# An antibody Fv against a bacterial peptidase A2 domain protein

The surface covered by the binder, on a bacterial peptidase A2 domain-containing protein, combines a strand with neighbouring loops, where hydrophobic side chains lie among charged residues and exposed backbone. All structures and binding outcomes described here come from computation, not measurement.

Target sequence: MGHIMSNIAIKGEKGEQTLTEILVDTGATYTVLSPEVVKEVGAMKASFTTDVELGDGRKVKAAVYLASASIDGREGPVIILSFEGAKEVIGVQTLESLGLKLDPTTGKLKATRPKGVAYFYNMSCSISKKL

Starting Fv: VH: EVQLVESGGGLVQPGGSLRLSCAASGYTFSDYDINWVRQAPGKGLEWVGDIDPENGKTNYNQNFKDRFTISRDKSKNTAYLQMNSLRAEDTAVYYCARPDDDETKPYVIAYWGQGTLVTVSS VL: DIQMTQSPSSLSASVGDRVTITCRASESVGTPLYDFLNWFQQKPGKAPKLLIYSVSVLDSGVPSRFSGSGSGTDFTLTISSLQPEDFATYYCHQDYSYPWAFGQGTKVEIK

The prefixes H: and L: mark the binder's heavy and light chains, and unprefixed residues belong to the target. Numbering runs sequentially along each chain rather than following an antibody scheme. Initially, CDR-L1 lies across L54, V89 and K87, CDR-H3 reaches K61, and CDR-L3 meets D56 and R58. Each variant is made from, and compared with, the best design so far, called the working design.

## 1. H:Y107W and L:D95N

With H:Y107W and L:D95N, the Fv is more likely to bind, by the model. In CDR-H3, the tyrosine only grazes R58, whereas tryptophan packs against it, plausibly because its broader ring suits arginine's flat guanidinium group. In CDR-L3, L:N95 keeps the backbone hydrogen bond to R58, and L:Y96 adds another. Both mutations are carried forward, their contributions unseparated.

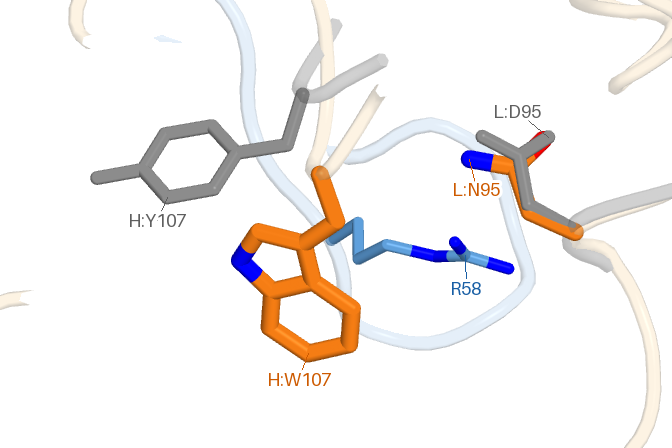
H:Y107W and L:D95N beside R58, with old side chains gray, new ones orange and target residues blue. Dashes in these pictures mark polar contacts in a single prediction; the description keeps to bonds found in a majority of the models.

## 2. H:T104W and L:P32V

Combining H:T104W with L:P32V raises the predicted likelihood of binding. The threonine hardly reaches V60 and K61, but tryptophan spreads over T49, K61, A62 and A63, where small side chains probably leave room for its ring. In CDR-L1, valine rests against L23, which proline only brushes. Both join the working design.

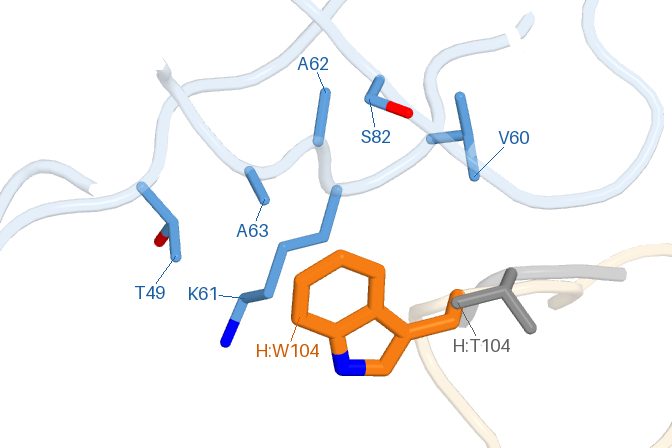
H:T104W near T49, K61, A62 and A63.

## 3. L:V32I and L:Y96F

The model finds L:V32I with L:Y96F about as likely to bind as the working design. Isoleucine adds contact with D25, a charged partner that may offer it little. Phenylalanine preserves the packing on D56 and the backbone bond to R58, so neither needs the hydroxyl. The pair is not retained.

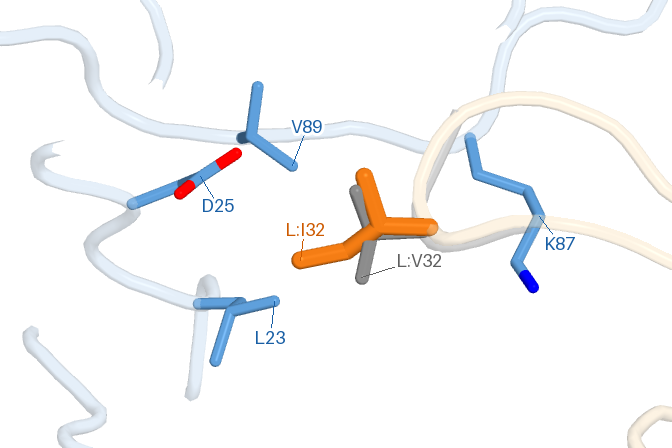
L:V32I near L23, D25, K87 and V89.

## 4. H:W104L and L:T31W

H:W104L with L:T31W is far less likely to bind, by the model, which cannot place the variant reliably. L:T31 normally fits against L54 and G55 and hydrogen-bonds to the L54 backbone. Tryptophan may be too bulky there, while leucine at H:104 offers less surface to the strand. Both are discarded.

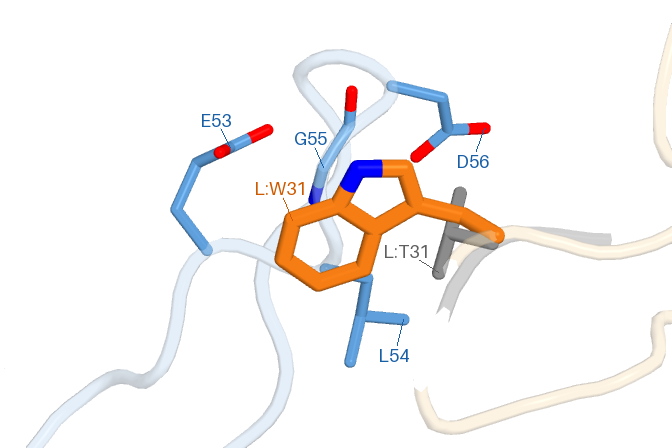
L:T31W laid onto the earlier pose, near E53, L54, G55 and D56.

## 5. H:W104G and L:V32P

After H:W104G and L:V32P, predicted binding becomes much less likely. Glycine gives up the tryptophan's packing, and the restored proline only skims L23. H:P106 gains a backbone bond to R58, but H:E103 loses its backbone bond, packing and salt bridge with K61, suggesting that the tryptophan helps seat CDR-H3. The working design stands.

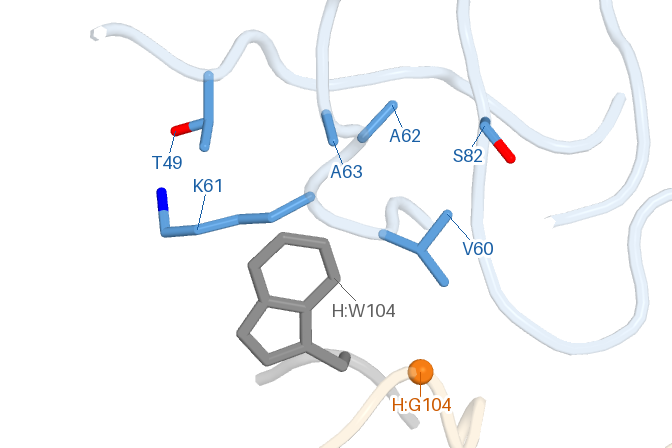
H:W104G near T49, K61, A62 and A63.

## 6. L:L33A and L:F36R

The model rates L:L33A with L:F36R far less likely to bind and finds no dependable pose. Alanine would shorten a side chain that covers V32, L54 and V89. Arginine would replace a ring lying on L54, D56 and R58, bringing positive charge beside R58. Either could be responsible, and neither is kept.

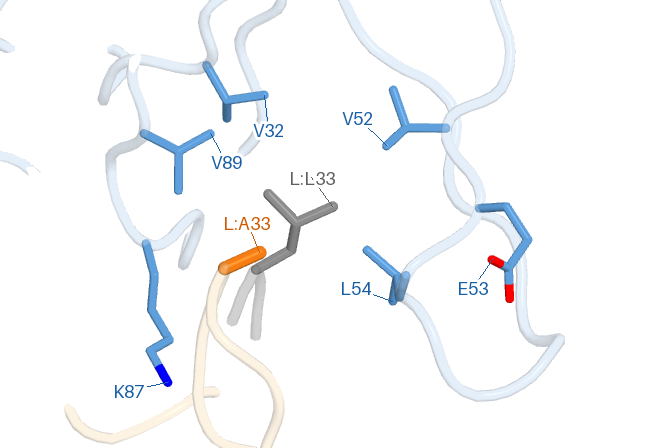
L:L33A laid onto the earlier pose, near V32, L54, K87 and V89.

## 7. L:Y34K and L:N95F

L:Y34K and L:N95F sharply lower the modelled chance of binding, leaving the complex uncertain. L:Y34 lies against L54, F83 and G85, a largely nonpolar surface that probably suits lysine poorly. L:N95 bonds to R58 through its backbone, so the contacts do not explain any cost of phenylalanine. The variant is dropped.

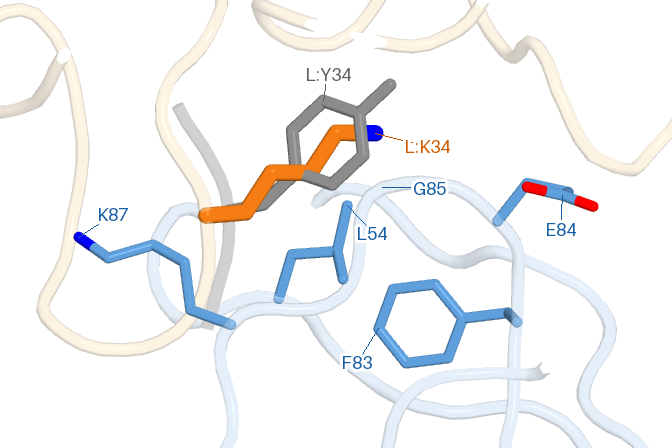
L:Y34K laid onto the earlier pose, near L54, F83 and G85.

## 8. H:P106Q and L:F36R

Pairing H:P106Q with L:F36R also makes binding far less likely in the model, with no convincing placement. H:P106 has only marginal contact with K59 and V60, though its rigidity may shape CDR-H3. Because L:F36R recurs from variant 6, suspicion falls on losing that ring, without clearing the glutamine. Neither is adopted.

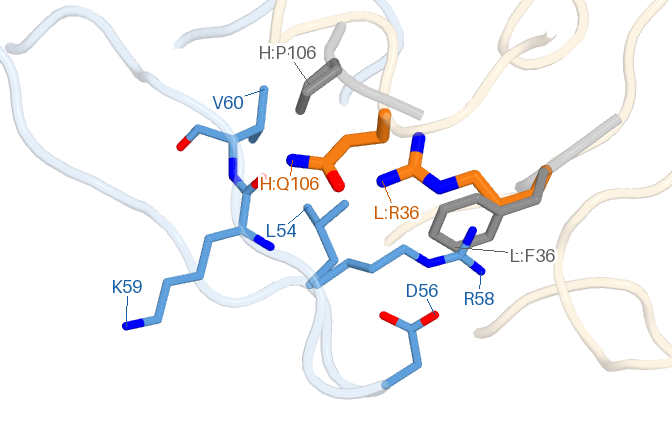
L:F36R and H:P106Q laid onto the earlier pose, near L54, D56, R58, K59 and V60.

## 9. L:D35L and L:S54Q

With L:D35L and L:S54Q, the predicted prospect of binding falls steeply, and the pose is unresolved. Leucine cannot reproduce the salt bridge from L:D35 to K87. In CDR-L2, glutamine may be too long to replace serine's hydrogen bond to the G85 backbone. The working design is unchanged.

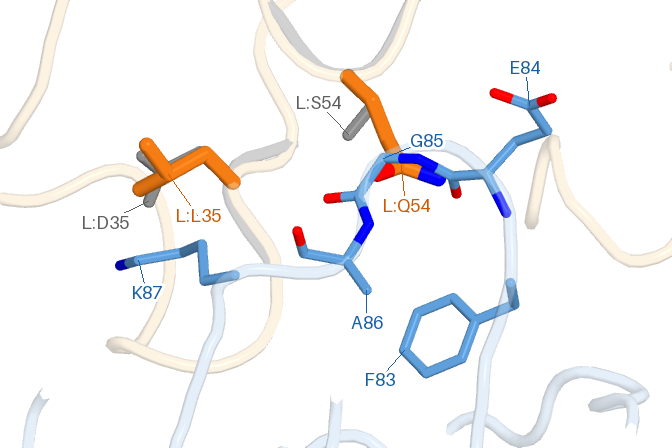
L:D35L and L:S54Q laid onto the earlier pose, near G85, A86 and K87.

## 10. H:E103I and H:W104I

A variant carrying H:E103I and H:W104I is much less likely to bind, by the model, and has no trustworthy pose. It removes both the charge that pairs with K61 and the ring that covers the strand. Hydrophobicity alone seems an inadequate substitute, and both mutations are set aside.

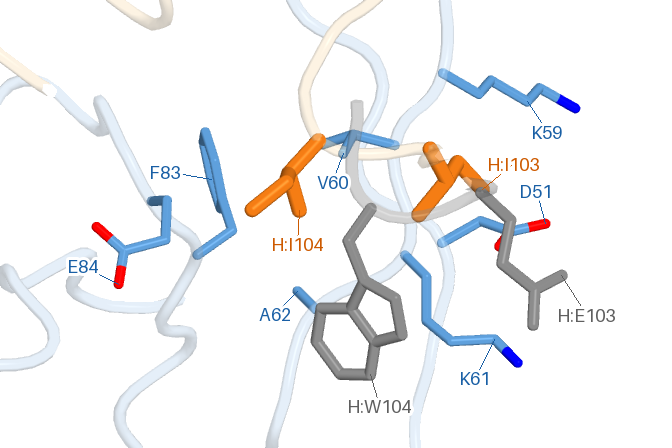
H:E103I and H:W104I laid onto the earlier pose, near V60, K61 and A62.

## 11. L:T31Y and L:Y96E

For L:T31Y with L:Y96E, the model judges binding far less likely and settles on no clear arrangement. As in variant 4, a large ring may crowd the threonine's place beside L54 and G55. Glutamate at L:96 could also be repelled by D56, against which the tyrosine rests. Neither is carried forward.

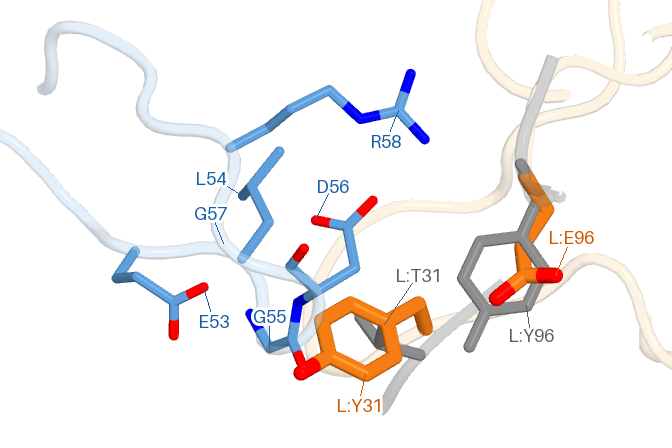
L:T31Y and L:Y96E laid onto the earlier pose, near L54, G55, D56 and R58.

## 12. L:L33R and L:F36D

L:L33R and L:F36D bring a large drop in the computed likelihood of binding, again without a credible pose. Both put charge where nonpolar side chains cover L54. Arginine would also face V32 and V89, and aspartate would approach the like-charged D56. The pair is discarded.

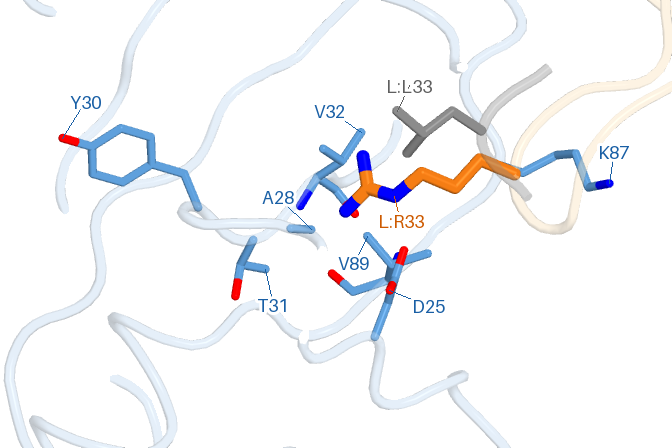
L:L33R laid onto the earlier pose, near V32, K87 and V89.

## 13. L:Y96F and L:Y98R

L:Y96F together with L:Y98R is more likely to bind, by the model. L:F96 keeps the backbone bond to R58 but no longer packs on D56, and neither residue at L:98 touches the target consistently. The contacts do not explain the gain. Variant 3, which shares L:Y96F and shows no change, hints at a role for the arginine without isolating it. Both enter the working design.

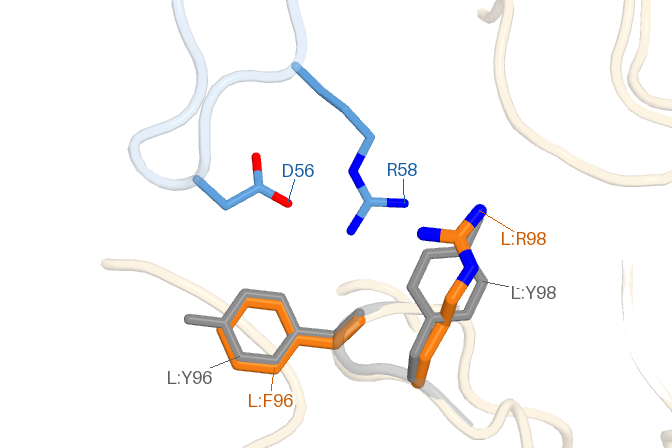
L:Y96F and L:Y98R, shown with D56 and R58.

## 14. H:W104S and H:W107Y

H:W104S and H:W107Y leave the Fv far less likely to bind in the prediction. Serine merely brushes V60, and H:E103 loses its backbone bond to K61, echoing variant 5. Tyrosine still packs on R58 but lacks the contact that H:W107 by now makes with L54. Both tryptophans are retained.

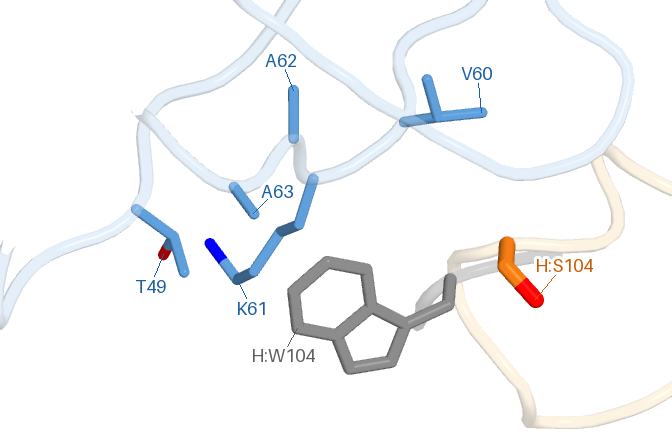
H:W104S near T49, V60, K61, A62 and A63.

## What the target asks of a binder

The best design is variant 13, carrying H:T104W, H:Y107W, L:P32V, L:D95N, L:Y96F and L:Y98R. The model places it confidently and rates it far more likely to bind than the starting Fv.

Final Fv: VH: EVQLVESGGGLVQPGGSLRLSCAASGYTFSDYDINWVRQAPGKGLEWVGDIDPENGKTNYNQNFKDRFTISRDKSKNTAYLQMNSLRAEDTAVYYCARPDDDEWKPWVIAYWGQGTLVTVSS VL: DIQMTQSPSSLSASVGDRVTITCRASESVGTVLYDFLNWFQQKPGKAPKLLIYSVSVLDSGVPSRFSGSGSGTDFTLTISSLQPEDFATYYCHQNFSRPWAFGQGTKVEIK

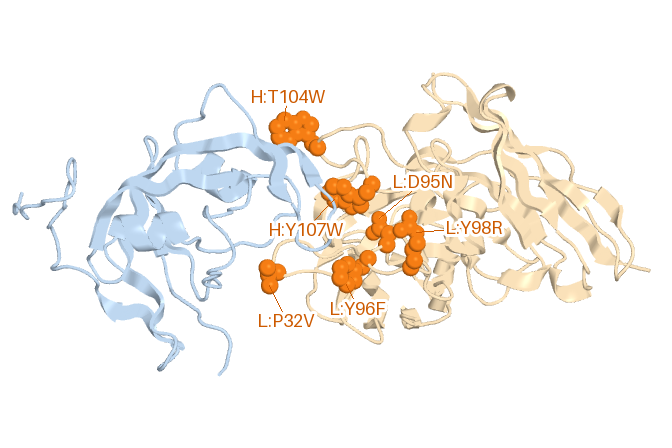
The final complex, with the target pale blue, the binder pale orange and side chains that differ from the start as orange spheres.

Because mutations come in pairs, preferences at single positions remain inferences. The predictions favor tryptophan at H:104, over T49 and K61 to A63, and at H:107, against L54 and R58. They favor nonpolar cover around L54 from L:L33, L:Y34 and L:F36, with a modest aliphatic side chain at L:32 facing L23. Acidic H:E103 and L:D35 pair with K61 and K87, while small polar L:T31 and L:S54 reach exposed target backbone. CDR-L3 holds R58 through its own backbone and accepts either tyrosine or phenylalanine at L:96.

The predictions weigh against smaller residues at H:104, bulky rings at L:31, charge within the nonpolar contacts of CDR-L1, and loss of the acidic partners of the two lysines.